Sequence changes in a minibinder against ant glutathione peroxidase

The target was glutathione peroxidase from Formicidae: MRIIKFMLPTGFVYLVRNFAVAATMSGNKDYKSANSIYDFTATSIKGEEVPLSNYKGHVCLIVNVASKCGLTATNYKELNELYDEYAESKGLRILAFPCNQFNGQEPGNSEEICSFADRQKVKFDLFEKIDVNGDNTHPLWAYLKKEQGGILGNFIKWNFTKFIVNKEGKVVERHGPNVDPHKLKGSLEKYF

The starting design was a 63-residue minibinder: MTKEEVIKRVIELFKEKGFDISKKEKILEEIWEIIKDDIAKSDDPEKLLRVIVKYWAEDYLQQ

Predicted complex (target, then binder):
């Protein structure tokens, strides 16, 4: 019985088990009670666990990305340009999440994705590849979708969907893939 | 595929899922703008169109 094995109550083992269970239980079920993106953790492209409370006080632009999409070149170029313009001057952070769910356009492993990002001279934050729709949706993305629905519903519709998060970790806007990053300047300016 | 052929096929695929979007010009234009470059390069445009329609139709809301 694997569940009973998790319930063996030694002091230190119990604490480690509860932390691991809490991290596992922070999936789709926990997102309904979250107050901000700061209630979540995500894994960087390098495999490091990143508590999103590290982004407190920063306006964040959160985007699902793919390296083999027709939208890729424009989005990566313009995301870099937004970062160059606002990261130091206004504290902008950009959190990019690779996702392979839309026509298989992010097929690579972490090393291949990181190599692509290096060739694009990416300066913003890149995370591990995740799901944004379906049963295995990353908890942050379940929260984002709950907080800001799209035009035809909450599901992420394609690569390069954008969410704007204010300096208090609240999801304030959602923009579809057809909105190029430069078009977001006016929206971002509202929250710096 | 031409823009007109893509839009016609998208409308048909939405109808297969029970939605009539033939008069939703802004939505049809948005779908075209999102996929037009991928359609031009695709070995299987029908698969691409079914994929985008799947995600757009599953939570469809009228505007």
């Amino acid at each position: 019985m694997r569940i009973i094995k998790f319930m063996l109550p030694t002091g230190f083992v119990y604490l480690v088990r509860n932390f691991a269970v809490a991290a596992t239980m922070s999936g789709n079920k926990d997102y309904k009670s979250a107050n901000s993106i700061y209630d979540f953790t995500a894994t960087s492209i390098k495999g490091e666990e990143v508590p999103l409370s590290n982004y407190k006080g920063h306006v964040c632009l959160i985007v699902n990305v793919a390296s083999k999409c027709g939208l890729t070149a424009t989005n990566y170029k313009e995301l870099n340009e937004l970062y160059d313009e606002y990261a130091e001057s206004k504290g902008l952070r950009i959190l990019a999440f690779p996702c392979n769910q839309f026509n298989g356009q992010e097929p690579g492993n972490s090393e291949e994705i990181c190599s692509f990002a290096d060739r694009q001279k990416v300066k913003f934050d890149l995370f591990e590849k995740i799901d944004v729709n379906g049963d295995n949706t990353h908890p942050l993305w379940a929260y984002l979708k709950k907080e800001q629905g799209g035009i035809l519903g909450n599901f992420i519709k394609w690569n390069f969907t954008k969410f704007i998060v204010n300096k208090e970790g609240k999801v304030v806007e959602r923009h579809g893939p057809n909105v190029d990053p430069h078009k977001l300047k006016g929206s971002l300016e509202k929250y710096f | 595929m031409t823009k007109e052929e893509v839009i016609k096929r998208v409308i048909e695929l939405f109808k297969e899922k029970g939605f009539d979007i033939s008069k939703k010009e802004k939505i049809l234009e948005e779908i075209w703008e999102i996929i037009k470059d991928d359609i031009a390069k695709s070995d299987d445009p029908e698969k691409l169109l079914r994929v985008i329609v799947k995600y757009w139709a599953e939570d469809y809301l009228q505007q």

All structures and effects described here are computational predictions, and none has been checked by experiment.

The first mutant, I35W/D38H, altered the binder's second helix, where Ile35 lay against target Trp158 and Asp38 hydrogen-bonded to the target's Gly70 backbone and Gln105. The pair was predicted to weaken binding greatly, and the starting design remained the incumbent, the best so far. No reliable binding arrangement emerged, although the larger rings may have crowded the site.

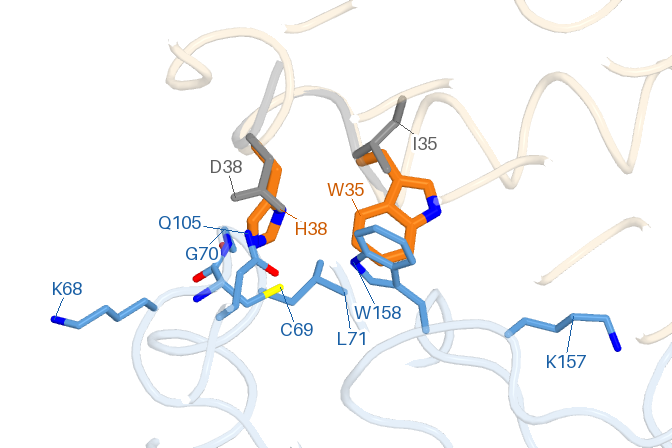
D38H and I35W overlaid on the earlier pose near target Gly70, Gln105 and Trp158, with old side chains gray, new ones orange and target residues blue. Dashes in these pictures mark polar contacts in a single prediction; the text follows the consensus of the predictions, so the two can differ.

D38Y/L61M replaced the same hydrogen-bonding aspartate along with binder Leu61, which had no stable target contact. The modelled interaction became much weaker, and the binder again could not be placed with confidence. Since Leu61 lay outside the interface, exchanging a small carboxylate for a bulky ring was the likelier cause.

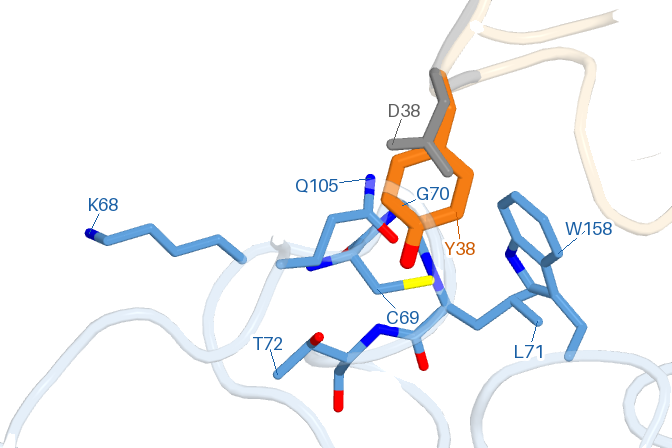
D38Y overlaid on the earlier pose near target Gly70 and Gln105.

In D38M/V51Y, Asp38 was changed together with Val51, a third-helix residue resting on target Asn103 and Trp158. Predicted binding weakened. Met38 touched target Trp158 but could not reproduce the aspartate's hydrogen bonds, while Tyr51 added one to the target's Asn103 backbone. The binder shifted, and its Ile34 and Ile35 left target Trp158, losses that the new contacts apparently did not offset.

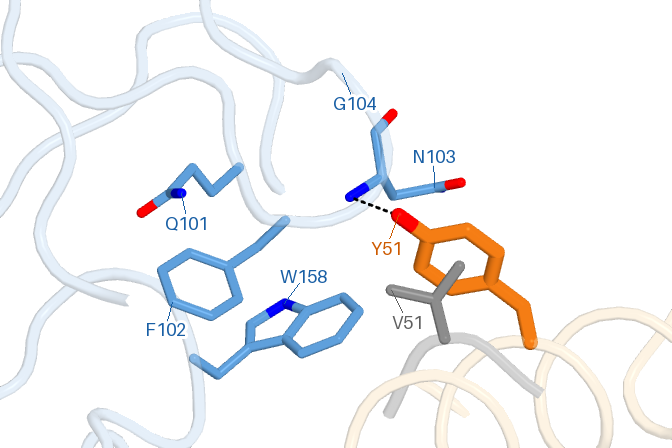
V51Y beside target Asn103 and Trp158.

L48M/L61I changed binder Leu48, which touched target Asn103 and Trp158, and the noncontacting Leu61. The modelled interaction was essentially unchanged, and the incumbent stood. Met48 retained only the Asn103 contact and Ile61 made none, suggesting that position 48 tolerated a flexible side chain of similar size.

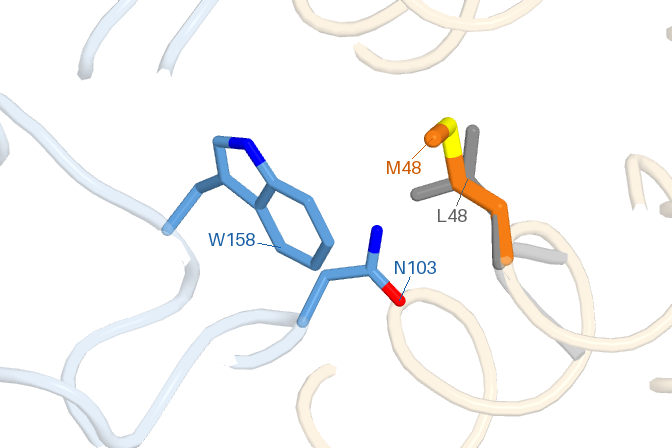
L48M beside target Asn103 and Trp158.

E30F/K47L replaced binder Glu30, which lay against target Asn178, and Lys47, which grazed target Asn103. These changes were predicted to weaken binding. Phe30 reached target Lys157, Pro177 and Asn178, but Leu47 made no lasting contact, and binder Ile35 and Val51 lost target Trp158. The added ring may have disturbed more valuable packing nearby.

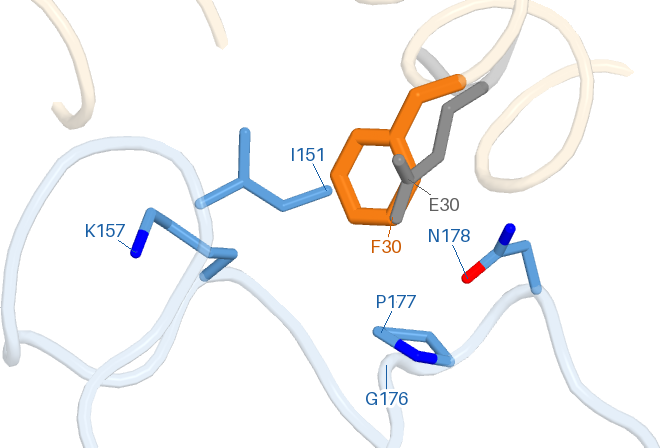
E30F near target Lys157, Pro177 and Asn178.

E33L/I34V involved binder Glu33, in marginal contact with target Leu71, and Ile34, which sat on target Trp158 and Pro177. Predicted binding stayed about level, so neither change was kept. Val34 preserved both contacts, and both new residues met target Asn178. Gains and losses along the third helix may have cancelled.

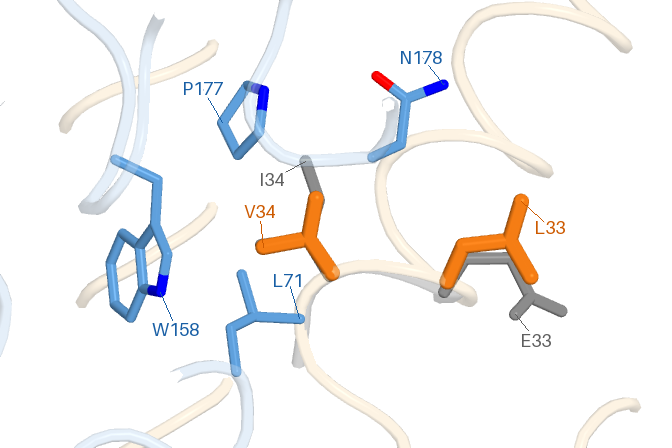
I34V and E33L near target Leu71, Trp158, Pro177 and Asn178.

I27L/I35V exchanged the binder isoleucines that rested on target Leu152 and Trp158, respectively. The result was a weaker modelled interaction. Leu27 still met Leu152, whereas the shorter Val35 no longer held Trp158, which pointed to position 35 as the probable cause.

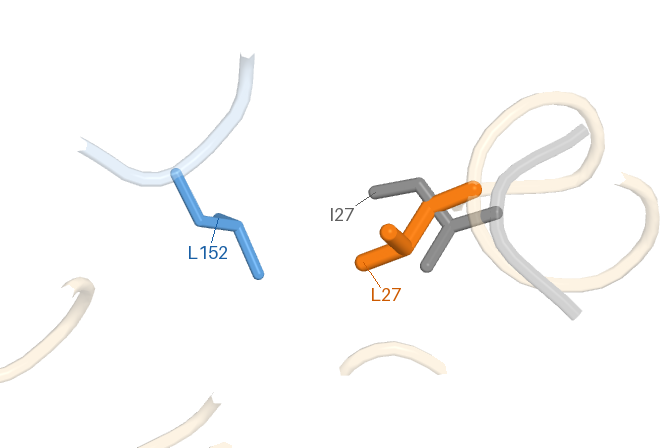
I27L beside target Leu152.

I27F/E30Q/I52K/W56Y altered binder Ile27, Glu30 and Ile52, which touched target Leu152, Asn178 and Trp158, respectively, and Trp56, which contacted target Leu152 and Lys157 and hydrogen-bonded to the latter's backbone. Predicted binding fell sharply, and no dependable complex was obtained. A charged lysine in the hydrophobic packing around target Trp158 was a plausible liability, but its effect could not be separated from the others.

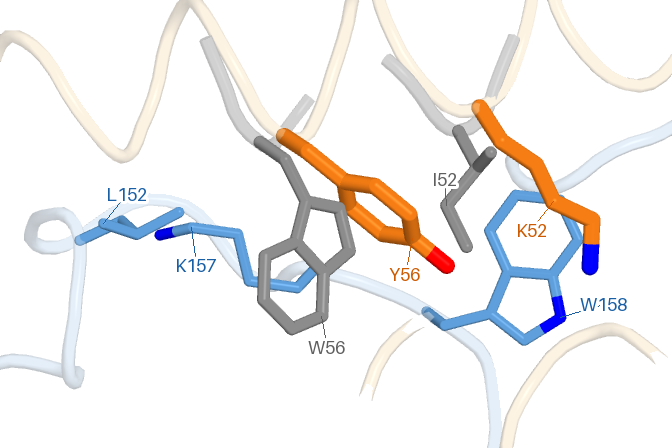
W56Y and I52K overlaid on the earlier pose near target Leu152, Lys157 and Trp158.

E33D/D37K changed two acidic binder residues, Glu33 and Asp37, that only brushed target Leu71 and Gly70, respectively. The modelled interaction grew stronger, and this mutant became the incumbent. Asp33 remained peripheral, while Lys37 settled against target Gly70, although binder Trp56 lost target Leu152. Lysine's longer chain may have covered the glycine better, and it also reduced the negative charge beside binder Asp38.

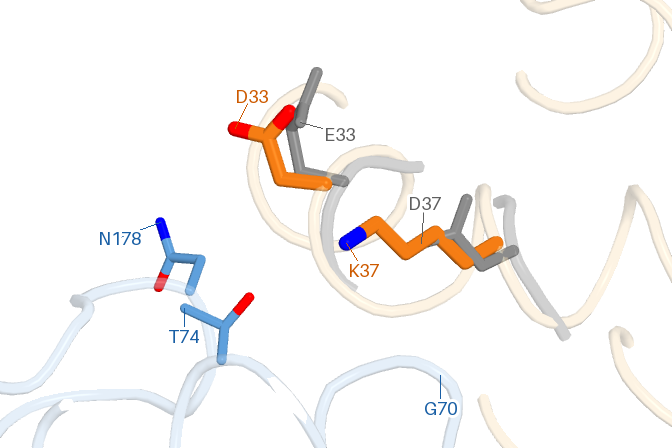
D37K and E33D near target Gly70, Thr74 and Asn178.

On this background, E30M/I34F/I52F/Y60L replaced binder Glu30, on target Asn178; Ile34, on target Trp158, Pro177 and Asn178; Ile52, on target Trp158; and Tyr60, on target Leu152. The combination was predicted to weaken binding substantially. Met30 moved to target Ile151, and Phe52 and Leu60 kept their partners, but binder Phe34 and Val51 both lost target Trp158. The phenylalanines were perhaps too bulky to fit around that indole.

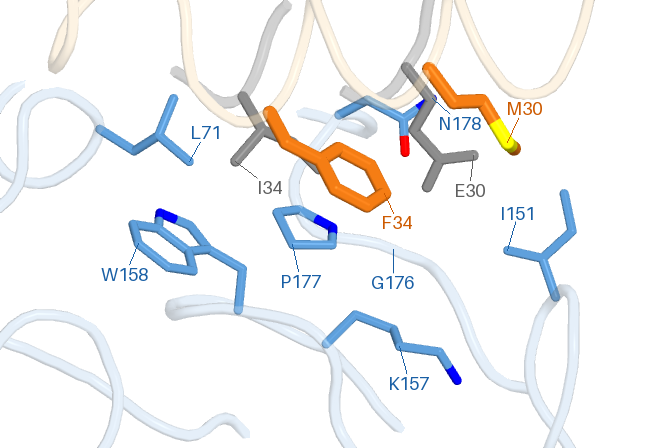
I34F and E30M near target Ile151, Trp158, Pro177 and Asn178.

E30S/I34E placed polar residues where binder Glu30 had met target Asn178 and Ile34 had covered target Trp158, Pro177 and Asn178. A much weaker interaction was predicted. Ser30 hardly reached the target, and Glu34 lay against target Trp158 and Pro177. Holding a carboxylate against these largely nonpolar rings probably carried a desolvation cost.

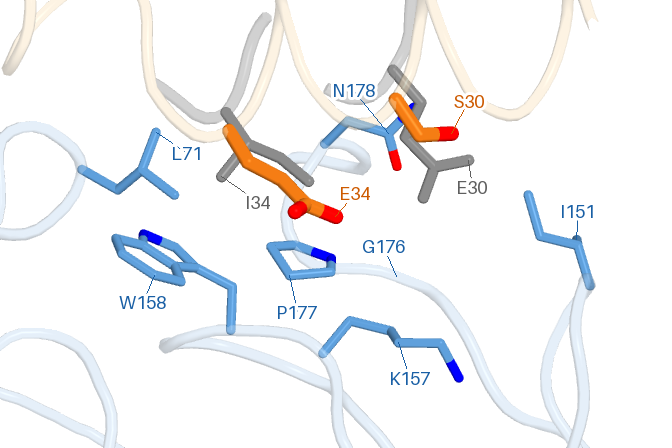
I34E and E30S near target Trp158, Pro177 and Asn178.

K37M/L48Y changed binder Lys37, on target Gly70, and Leu48, on target Asn103 and Trp158. Modelled binding weakened markedly. Both replacements kept those partners, but binder Val51 lost target Trp158. The contacts explained little, though crowding by tyrosine or loss of the lysine charge could have contributed.

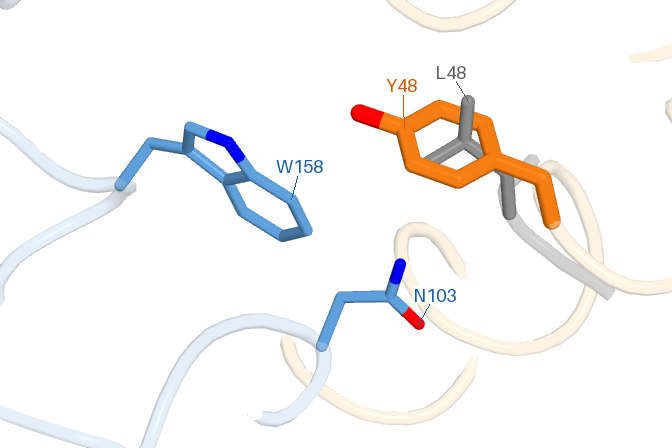
L48Y beside target Asn103 and Trp158.

I34F/K37E/D38G/Y55F altered binder Ile34, on the target's Trp158 patch; Lys37, on target Gly70; Asp38, bonded to target Gly70 and Gln105; and Tyr55, which touched target Phe102 and hydrogen-bonded to the target's Gln101 backbone. The predicted interaction became far weaker, with no credible docking arrangement. Removing hydrogen-bonding groups, reversing a charge and placing glycine in a helix could each have been costly.

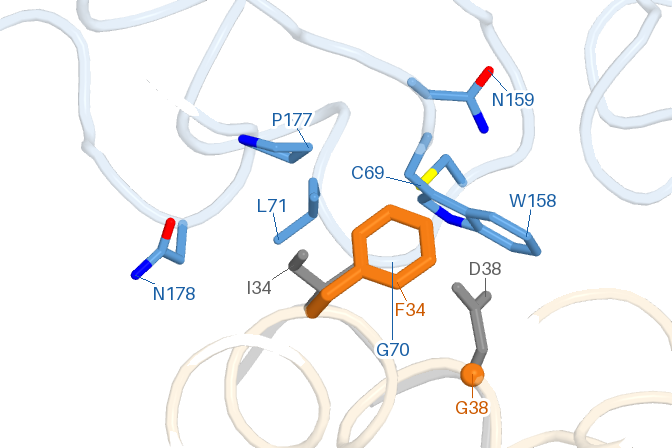
I34F and D38G overlaid on the earlier pose near target Gly70, Trp158 and Pro177.

V51S/Y60L reduced the size of binder Val51, against target Asn103 and Trp158, and Tyr60, against target Leu152. This pair was predicted to strengthen binding greatly and became the incumbent. Ser51 kept both contacts and hydrogen-bonded to the target's Asn103 backbone, while Leu60 stayed on target Leu152. Binder Lys47 also gained a hydrogen bond to target Asn103, and Tyr55 reached target Phe155. Tyr51 had made the same backbone bond in a shifted complex, so serine's small size may have mattered too. Neither change was tested alone.

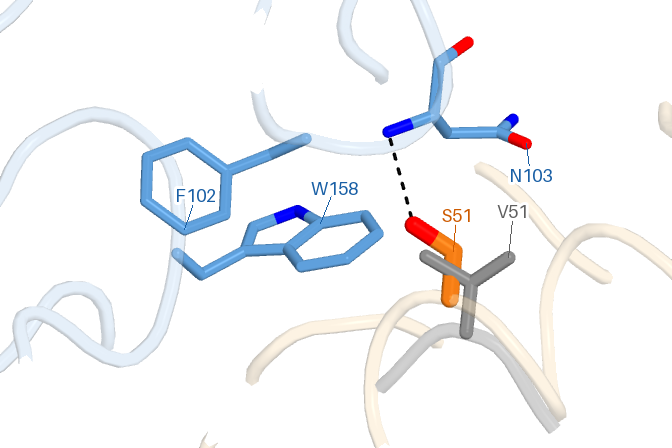
V51S near target Phe102, Asn103 and Trp158.

I34M/I35T/D38N/L60F replaced binder Ile34, on target Trp158 and Pro177; Ile35, on target Trp158; Asp38, which touched target Cys69 and bonded to Gly70 and Gln105; and Leu60, on target Leu152. The modelled interaction weakened considerably. Met34 and Phe60 kept their partners and Asn38 its hydrogen bonds, but Thr35 lost target Trp158, as valine had, and binder Lys47 lost its bond to target Asn103. The shorter side chain at 35 and the missing charge at 38 were possible causes.

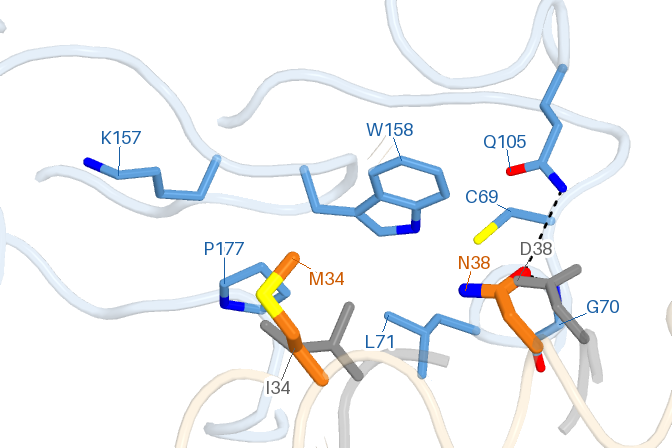
D38N and I34M near target Gly70, Gln105, Trp158 and Pro177.

L13I/D33Q/W56Y/E58M changed binder Leu13, which had no stable target contact; Asp33, which grazed target Asn178; Trp56, on target Ile151, Leu152 and Lys157; and Glu58, on target Phe155. Predicted binding strengthened, making this the incumbent. Ile13 stayed off the interface, Gln33 remained marginal, and Tyr56 kept target Leu152 and Lys157. Met58 lay on target Phe155, whose ring plausibly suited a nonpolar neighbor better than a carboxylate. Binder Ser51 now bonded to the side chain of target Asn103 instead of its backbone. No single change could be credited.

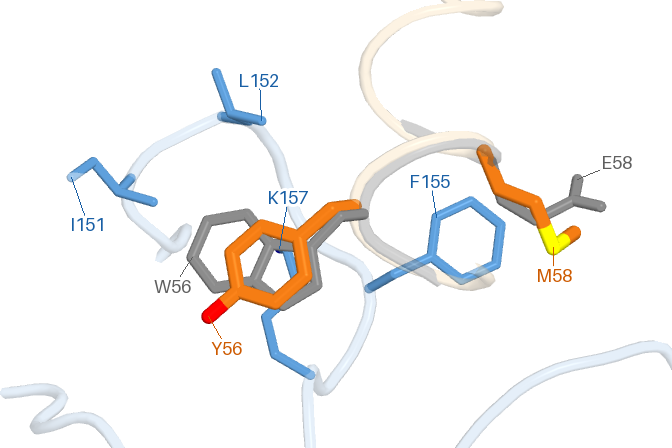
W56Y and E58M near target Leu152, Phe155 and Lys157.

Q33H/D38E/Y55V/Y56W altered the peripheral binder Gln33; Asp38, bonded to target Gly70 and Gln105; Tyr55, which spanned target Phe102, Asn133, Phe155 and Lys157; and Tyr56, on target Leu152 and Lys157. The set was predicted to weaken binding severely. His33 stayed marginal, Glu38 kept the hydrogen bonds, and Trp56 added target Ile151 and a bond to the Lys157 backbone. However, Val55 lost target Asn133 and Phe155, and binder Ile35 and Lys37 left their partners. Valine probably covered too little surface, and the longer glutamate may have displaced the second helix.

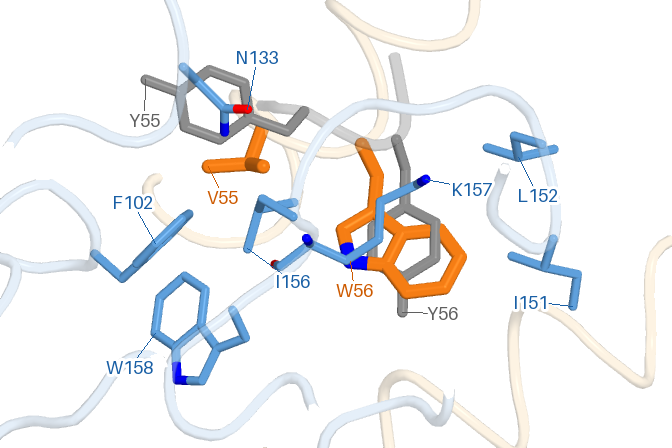
Y55V and Y56W near target Phe102, Asn133, Leu152 and Lys157.

The best design overall combined L13I/E33Q/D37K/V51S/W56Y/E58M/Y60L and was predicted to bind far more strongly than the starting design, with a confidently modelled interface.

Its sequence was: MTKEEVIKRVIEIFKEKGFDISKKEKILEEIWQIIKKDIAKSDDPEKLLRSIVKYYAMDLLQQ

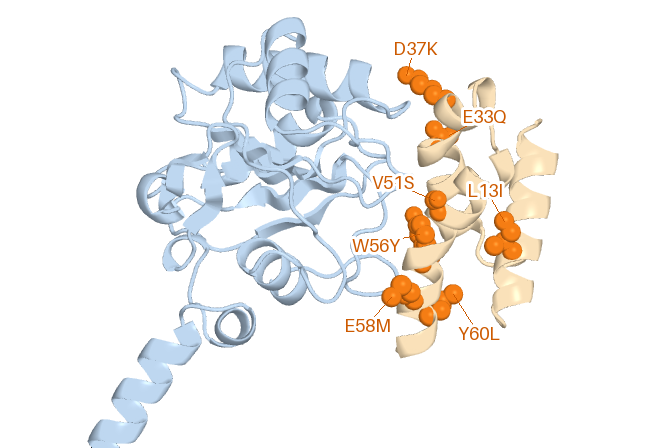
The whole final complex, with the target pale blue, the binder pale orange and side chains that differ from the start as orange spheres.

Because changes always came in groups, preferences at single positions remain inferences. The predictions favored medium-sized aliphatic side chains around target Trp158, supplied by binder Ile34, Ile35, Leu48 and Ile52. Valine at 34 and methionine at 48 appeared tolerable, whereas aromatic or charged replacements in this cluster, or shorter residues at 35, accompanied weaker predicted binding. At target Gly70 and Gln105, the models favored binder Asp38 with Lys37 beside it. Every mutant that replaced Asp38 fared worse, even when asparagine or glutamate preserved its hydrogen bonds. Target Asn103 was best met by a small hydroxyl at binder position 51, supported by Lys47.

Along the target loop from Ile151 to Lys157, the predictions favored nonpolar cover from binder Ile27, Met58 and Leu60, with aromatic residues at 55 and 56, Tyr55 also reaching target Phe102 and Asn133. Binder Asp59, which was never varied, hydrogen-bonded to this loop's backbone and formed a salt bridge with target Lys157 in the final model. Glu30 also appeared worth keeping beside target Asn178. Overall, the predictions favored preserving these polar contacts while avoiding extra bulk, buried charge or gaps around target Trp158.